# Mutating a minibinder against Cystatin-B

The target is Cystatin-B from Percomorphaceae.

Target sequence: MAPKMLPVSFTDPRKPDEEIRNICVQMKPEAEKKTGKDYKVFHALEYRSQVVEGVNYLIKVDIGEKDHCLHLLVYQDLSGKNTLTGVKEAKMDDPLEPFNVNTA

Starting binder sequence: HLSKEERKALKMLVTIMFAIAILLSKRKVTKVPKEFLENFKDLLRKQKKYLSPEVKKQLIKEYKKMMKKYPQPAIQKFFKDVIEEIEKLQ

Co-folded model of the target and the binder:
């Protein structure tokens, strides 16, 4: 059995492009549901990605606060369907690192 | 003569590409997500110090052998794009 996918690290942080901005817009309602907050500002600042059987995205999101942001985990399957798998409230200078949904 | 580290990098890059080819073929992918190439470029940059001209030559040779096994246009394009990035890498 081939290793299904070797563990591949997340990339270094990169600037968002149109696709990342669109994922961010698509995930906004689910992120609001998970945090219990409504966001007037919800813009991707940077992201990292990881190839699995699809793509895991880790996205830093500006929520209009100077010192705070959100970190999103998003799984995109090979058909292009995006699922919000995690949301973390973070300080703006916190490193963008993968986190566990139920224990972070 | 490849160093231990060079052989390890070569094996890893061949294994990862093979795993990706199997995945893309099994899932009948017609368009490879661009993040696959972007992730592979990041991986190449992280392995740069082990990608001597000889390692690059052997890596490209292995990838071309894999291309013969996976004629699907999307997989062909992905392999060609990766080979191009290896050739550009200083």
């Amino acid at each position: 059995m081939a290793p299904k996918m070797l563990p591949v690290s997340f990339t270094d942080p990169r600037k968002p492009d149109e696709e990342i901005r669109n994922i961010c817009v698509q995930m906004k309602p689910e992120a609001e549901k998970k945090t219990g907050k409504d966001y007037k500002v919800f813009h991707a600042l940077e992201y990292r990605s990881q190839v699995v059987e699809g793509v895991n995205y880790l996205i830093k999101v500006d929520i209009g606060e100077k010192d705070h942001c959100l970190h999103l985990l998003v799984y995109q399957d090979l058909s292009g369907k995006n699922t919000l798998t995690g949301v973390k409230e973070a300080k703006m200078d916190d490193p963008l690192e993968p986190f566990n949904v139920n224990t972070a | 003569h490849l160093s231990k580290e060079e052989r390890k990098a070569l094996k890893m890059l061949v294994t990862i590409m093979f795993a990706i080819a199997i995945l893309l073929s099994k899932r009948k992918v017609t368009k490879v997500p661009k993040e696959f190439l972007e992730n592979f470029k990041d991986l190449l940059r992280k392995q740069k110090k082990y990608l001597s001209p000889e390692v690059k030559k052997q890596l490209i040779k292995e990838y071309k052998k894999m291309m013969k096994k996976y004629p699907q246009p999307a997989i062909q394009k992905f392999f060609k794009d990766v080979i191009e990035e290896i050739e550009k890498l200083q």

All structures and effects here are computed, with each outcome drawn from a comparison of predicted interfaces rather than from a measurement.

## Design 1: M12->L/E35->N/E38->N/N39->S

Problem: What happens when the starting binder takes M12->L in helix 1 and E35->N/E38->N/N39->S in helix 2?

Solution: Predicted affinity decreases, and the complex has no reliable pose. In the starting design, which remains the current lead, binder E35 forms a salt bridge with target R14 and hydrogen bonds with target Y47 and S49. Binder E38 leans on target R14, and binder N39 hydrogen-bonds to target S49 and the V51 backbone. Shorter, uncharged replacements may fail to sustain this network, though no single mutation can be blamed.

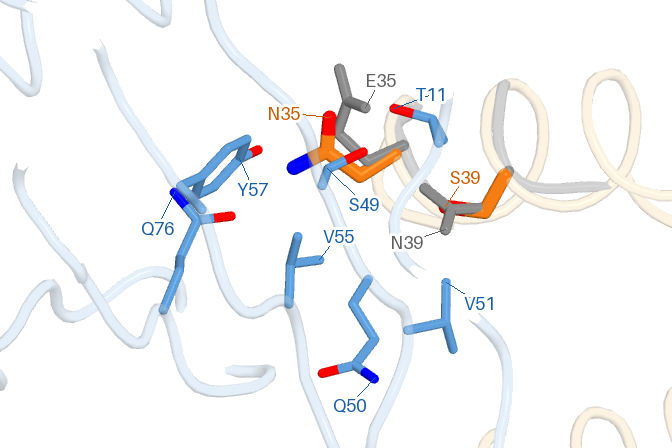
E35->N and N39->S are laid onto the earlier pose, with old side chains gray, new ones orange, and target residues including S49, V51 and Y57 blue. The close-ups each come from a single predicted structure, whose polar contacts are dashed; the discussion ignores those that don't recur across predictions.

## Design 2: R27->H

Problem: How does the binder respond to R27->H in helix 1?

Solution: Predicted affinity increases, making this the current lead. Arginine forms a salt bridge with target E53 and touches target L78; histidine keeps only the L78 contact in this model. Binder N39 also gains a hydrogen bond to target R14 while losing its bond to the target V51 backbone. The compact ring may sit better against the leucine, and an exposed salt bridge can be worth little when water competes for both charges.

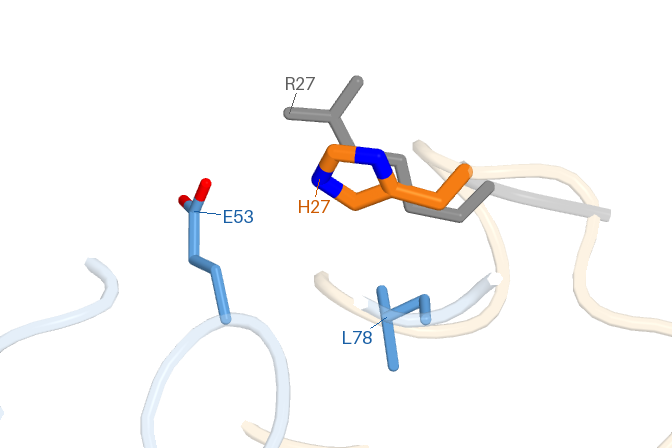
R27->H is shown with target E53 and L78.

## Design 3: L23->I

Problem: Does swapping one isomer for another in helix 1, L23->I, matter?

Solution: It does: predicted affinity increases, and the mutation joins the current lead. The side chain stays against target E53 but trades target L78 for L6, while binder K26 gains a salt bridge to E53. Isoleucine branches closer to the backbone, which may subtly reposition the helix against this target loop.

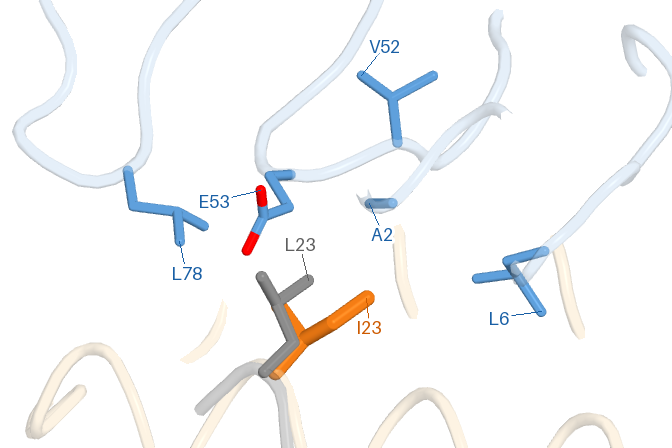
L23->I is shown with target L6, V52, E53 and L78.

## Design 4: H27->R/N39->Q/D42->E/F78->L

Problem: What follows from H27->R in helix 1, N39->Q/D42->E in helix 2 and F78->L in helix 4?

Solution: Predicted affinity decreases, so the current lead stands. Binder H27, now modelled with a hydrogen bond to target E53, gives way to an arginine salt bridge, and binder K26 loses its own bridge to E53. The longer Q39 reaches the target S9 backbone but gives up the hydrogen bond to target S49. Binder E42 keeps the contacts of D42, and binder position 78 has no lasting contact either way. The changes at 27 and 39 are plausible causes, but are not separated here.

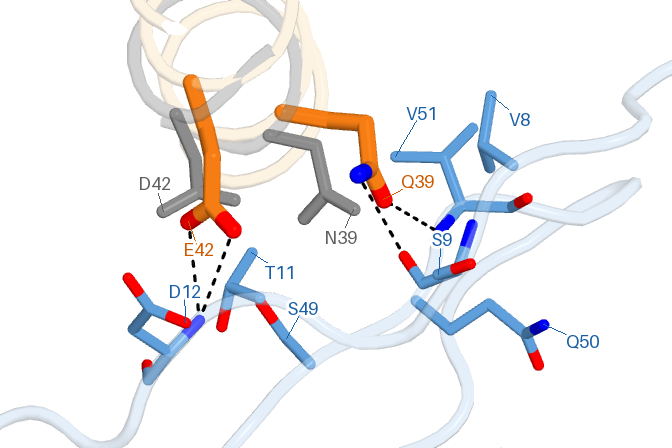
N39->Q and D42->E are shown with target S9, T11, D12, S49 and V51.

## Design 5: A9->V/F40->M

Problem: What is the effect of A9->V in helix 1 together with F40->M in helix 2?

Solution: Predicted affinity increases, and both mutations are carried forward. Neither position holds a contact with the target before or after, so contacts do not explain the gain. Altered packing within the binder is one possibility.

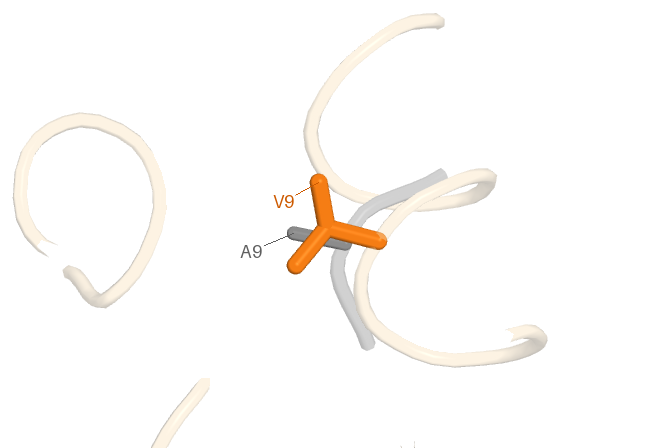
A9->V is shown, with no target residue near enough to draw.

## Design 6: T15->L/F18->Y/E35->I/K46->N

Problem: How does the binder fare with T15->L/F18->Y in helix 1 and E35->I/K46->N in helix 2?

Solution: This set decreases predicted affinity and is dropped. Binder I35 still touches target S49 and V55, but a hydrocarbon cannot reproduce glutamate's salt bridge or hydrogen bonds. Binder N46 only grazes target D12, where lysine formed a salt bridge. Binder position 15 shifts from target P3 to P7, and Y18 stays clear of the target. A new salt bridge from binder D42 to target R14 apparently does not make up for the losses.

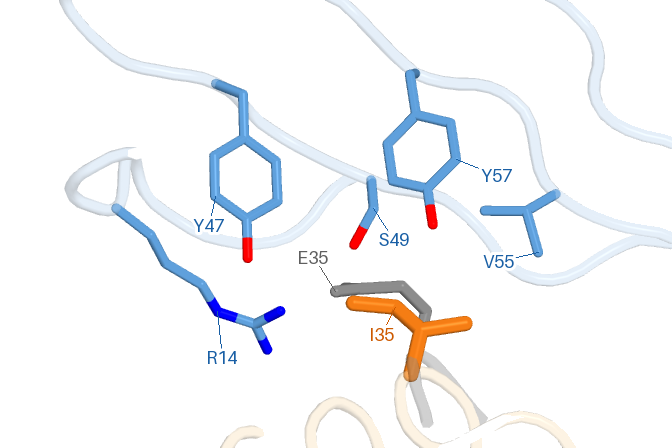
E35->I is shown with target R14, Y47, S49, V55 and Y57.

## Design 7: I22->R

Problem: What does I22->R do in helix 1?

Solution: Predicted affinity decreases sharply, and the current lead keeps I22. Neither side chain has a stable target contact, yet binder E35 loses its packing against target Y47, and binder D42 its hydrogen bond to the target D12 backbone. The effect looks indirect: a long, charged residue may disturb hydrophobic packing that holds the binder's helices in place.

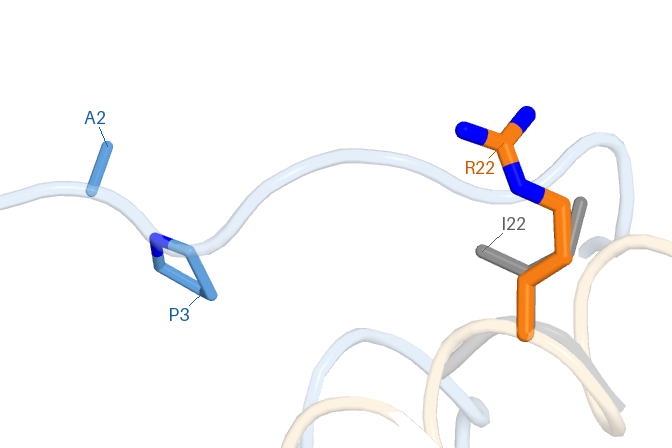
I22->R is shown with target A2 and P3.

## Design 8: F18->I/H27->R/F36->L/E38->T

Problem: Where do F18->I/H27->R in helix 1 and F36->L/E38->T in helix 2 take the binder?

Solution: A large decrease in predicted affinity follows, with no dependable pose, and the set is discarded. In the current lead, binder F36 rests on a hydrophobic patch of target V51, V55 and L78, while binder E38 forms a salt bridge with target R14. Leucine offers less surface and threonine no charge. Either could matter, as could the helix 1 mutations.

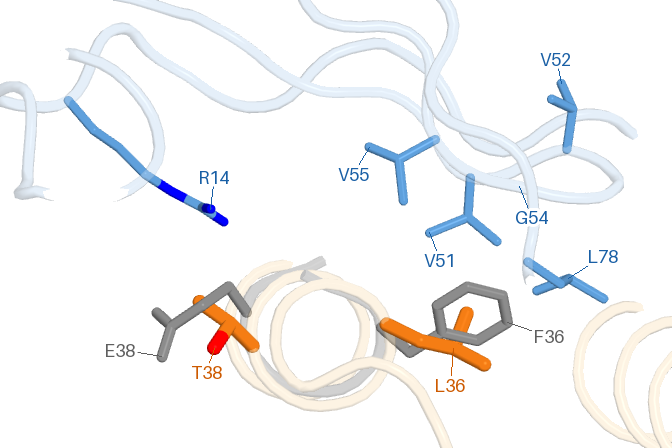
F36->L and E38->T are shown with target R14, V51, V55 and L78.

## Design 9: I16->W/E35->M

Problem: What comes of pairing I16->W in helix 1 with E35->M in helix 2?

Solution: Predicted affinity decreases, leaving the current lead in place. Binder W16 keeps target P7 and exchanges V8 for V51. Binder M35 lies against target Y47, V55 and Y57, but lacks glutamate's links to target R14 and the hydroxyls of Y47 and S49. As with isoleucine, packing alone seems a poor substitute, although tryptophan may share the blame.

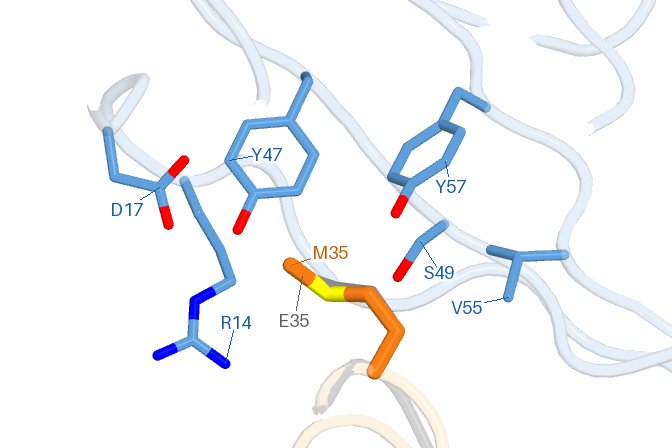
E35->M is shown with target R14, Y47, S49, V55 and Y57.

## Design 10: F36->L/D42->N

Problem: What results from F36->L/D42->N, both in helix 2?

Solution: Predicted affinity decreases steeply and the binding pose becomes uncertain, so neither mutation is kept. Binder D42 hydrogen-bonds to the target D12 backbone while lying near that residue's negative charge. Asparagine should relieve the repulsion, but no benefit shows. The loss of the F36 ring, shared with design 8, is a likely but unisolated cause.

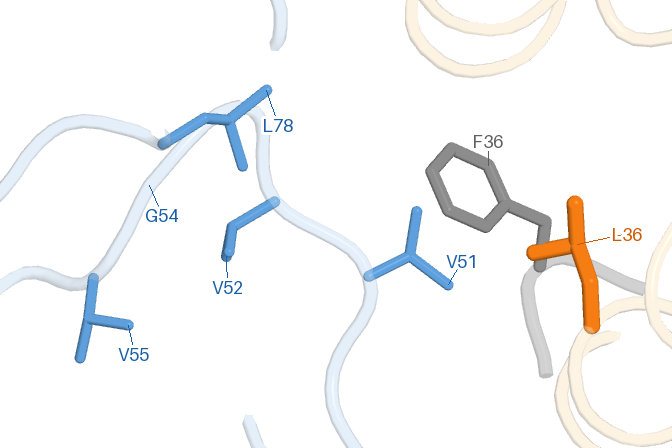
F36->L is shown with target V51, V55 and L78.

## Design 11: F36->M

Problem: What happens with F36->M alone in helix 2?

Solution: Predicted affinity decreases greatly, so F36 stays. Methionine reaches only target V51, letting go of V55 and L78, and binder E38 loses its salt bridge to target R14. This single mutation suggests that being hydrophobic is not enough: the patch seems to need the broad, rigid ring.

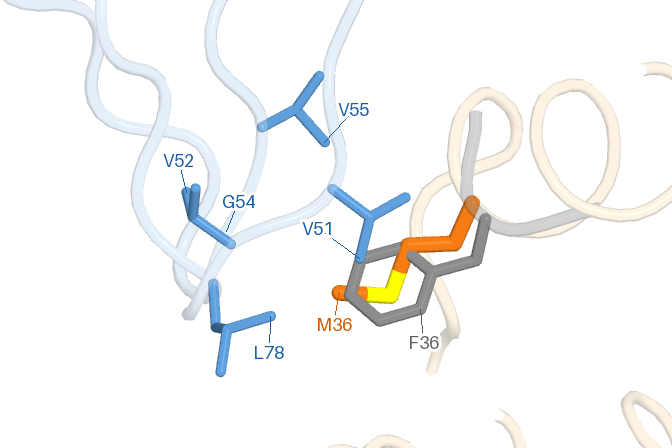
F36->M is shown with target V51, V55 and L78.

## Design 12: K11->M/T15->E/L51->I/K61->E

Problem: What is the outcome of K11->M/T15->E in helix 1, L51->I in a loop and K61->E in helix 3?

Solution: Predicted affinity increases, and the whole set enters the current lead. Binder T15 touches target P3, whereas none of the new residues maintains a target contact, so the interface offers no direct explanation. The set makes the binder less positive and may alter its internal packing, but no one mutation can take the credit.

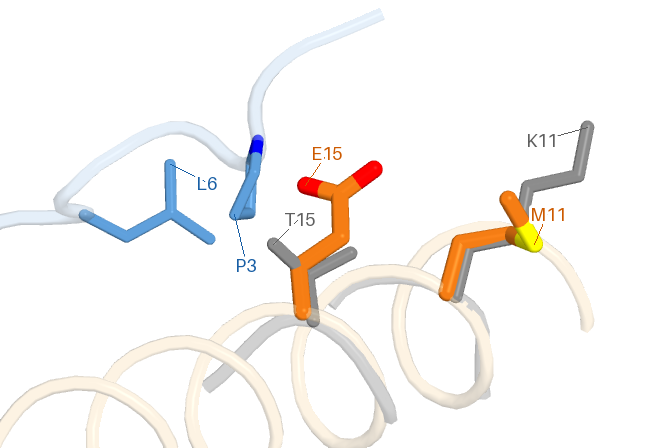
T15->E and K11->M are shown with target P3 and L6.

## Design 13: Q58->M/Q72->E

Problem: How do Q58->M in helix 3 and Q72->E in a loop affect the complex?

Solution: Predicted affinity is essentially unchanged, and the current lead stays. Both positions are off the interface, which probably explains their tolerance. Binder I16 picks up a contact with target P7, to no evident effect.

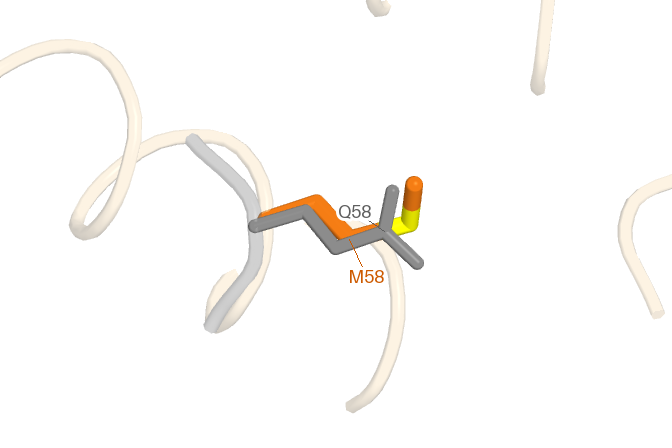
Q58->M is shown, with no target residue close enough to include.

## Design 14: M66->L

Problem: Does M66->L in helix 3 make a difference?

Solution: Predicted affinity holds steady, and the mutation is not adopted. One hydrophobic residue replaces another of similar size, and neither engages the target.

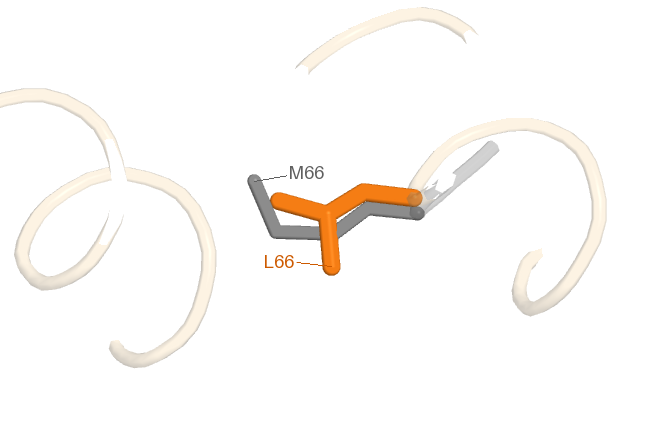
M66->L is shown without target residues, as none lies nearby.

## Design 15: K8->E/A19->L

Problem: What do K8->E/A19->L do in helix 1?

Solution: Predicted affinity hardly moves, so the current lead is retained. The charge reversal at binder position 8 involves no lasting target contact. Binder A19 just brushes target M5, while the larger leucine settles against target L6. Added packing on this possibly flexible N-terminal stretch appears to bring little.

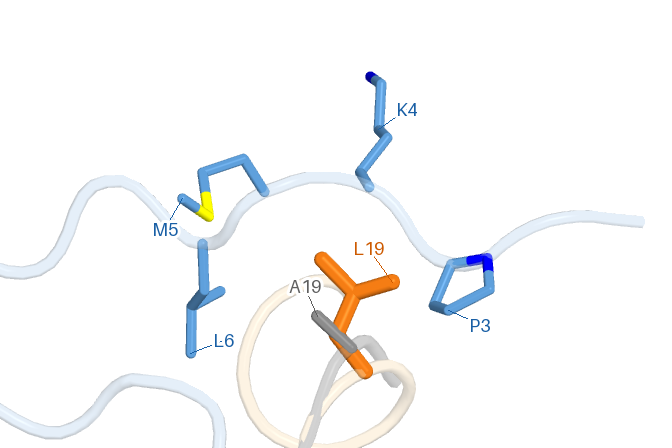
A19->L is shown with target P3, K4, M5 and L6.

## Design 16: M12->R/E15->F/P33->E/K46->R

Problem: What follows from M12->R/E15->F in helix 1, P33->E in a loop and K46->R in helix 2?

Solution: Predicted affinity decreases heavily, no trustworthy pose emerges, and the set is dropped. In the current lead, binder P33 touches target L78 just before helix 2 begins. Glutamate would put a charge beside that leucine and loosen the backbone. Binder R46 could in principle preserve the salt bridge to target D12, and binder positions 12 and 15 have no regular contacts to lose. The cause remains unresolved.

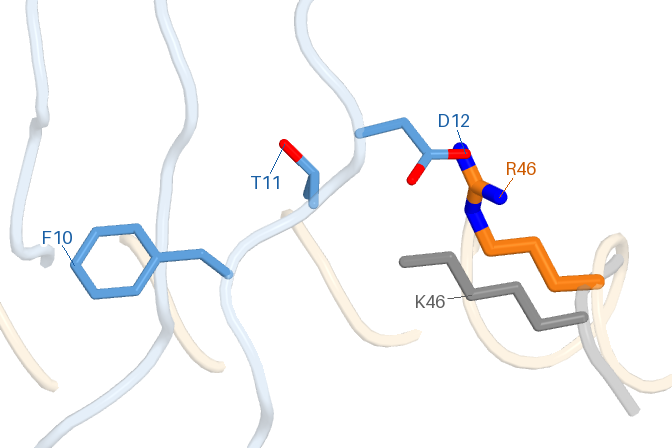
K46->R is laid onto the earlier pose, with target F10, T11 and D12.

## Design 17: F36->M/E38->Y

Problem: How does helix 2 respond to F36->M/E38->Y?

Solution: The decrease in predicted affinity is large, and the current lead is unchanged. Binder M36 again reaches only target V51. Binder Y38 lies against target T11 and R14 but cannot form glutamate's salt bridge. Since F36->M is very costly alone, this shows only that tyrosine does not rescue it.

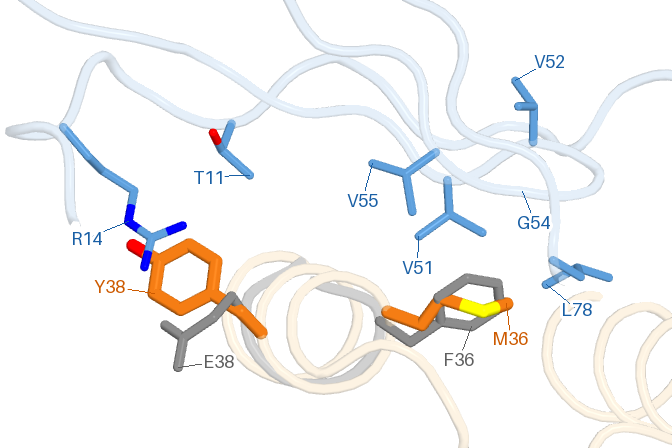
F36->M and E38->Y are shown with target T11, R14, V51, V55 and L78.

## Design 18: K80->N

Problem: What is the effect of K80->N in helix 4?

Solution: Predicted affinity stays about level, and K80 is retained. Neither residue engages the target, so this charge seems dispensable. Extra packing of binder I16 against target P7, and of binder H27 against target E53, makes no clear difference.

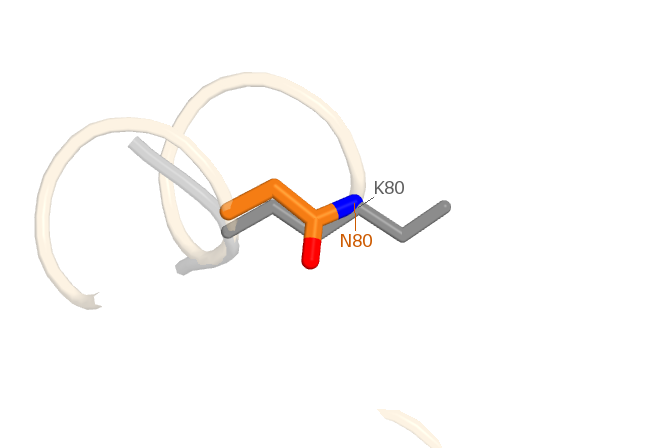
K80->N is shown, with no target residue in drawing range.

## Design 19: Q58->M

Problem: What does Q58->M in helix 3 do by itself?

Solution: It leaves predicted affinity much the same and is not carried forward. The position remains out of contact with the target, in keeping with design 13.

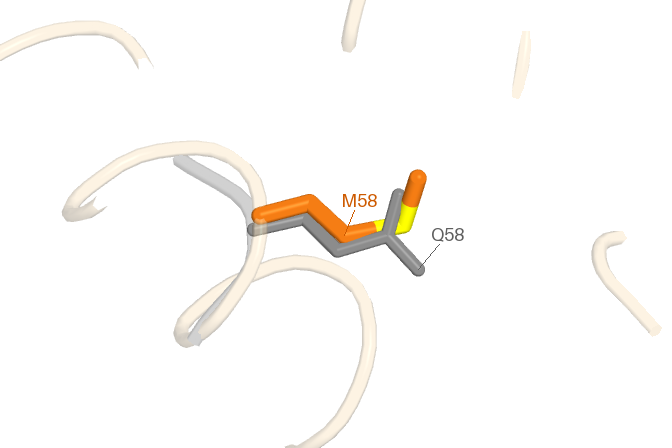
Q58->M is shown, with no target residue nearby to draw.

## The final design

Design 12 is the best overall, with a confidently modelled interface and much higher predicted affinity than the start. It carries A9->V/K11->M/T15->E/L23->I/R27->H/F40->M/L51->I/K61->E.

Final binder sequence: HLSKEERKVLMMLVEIMFAIAIILSKHKVTKVPKEFLENMKDLLRKQKKYISPEVKKQLIEEYKKMMKKYPQPAIQKFFKDVIEEIEKLQ

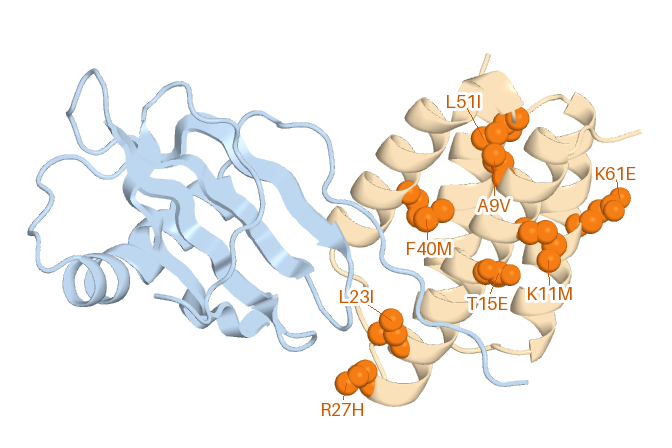
The final complex has the target in pale blue and the binder in pale orange, with side chains that differ from the start as orange spheres.

## What this target wants from a binder

The predictions favor a broad aromatic residue at binder position 36, covering target V51, V55 and L78, with binder V29 and P33 also against L78. Beside it they favor a polar network: binder E35 bonded to target R14, Y47 and S49, and binder N39 to target S49 and the V51 backbone. Binder K34, E38 and K46 supply opposite charges for target D17, R14 and D12, respectively. Support for these polar residues comes from modelled contacts and combined mutations, so it is less direct than for F36.

Around target E53, the predictions prefer binder I23 to leucine and H27 to arginine, with K26 providing the salt bridge.

They argue against smaller or more flexible residues at binder position 36, against removing the carboxylate at 35, and against arginine at 22. Positions without target contacts still deserve care: mutations at binder 58, 66 and 80 are tolerated, but others shift predicted affinity in either direction.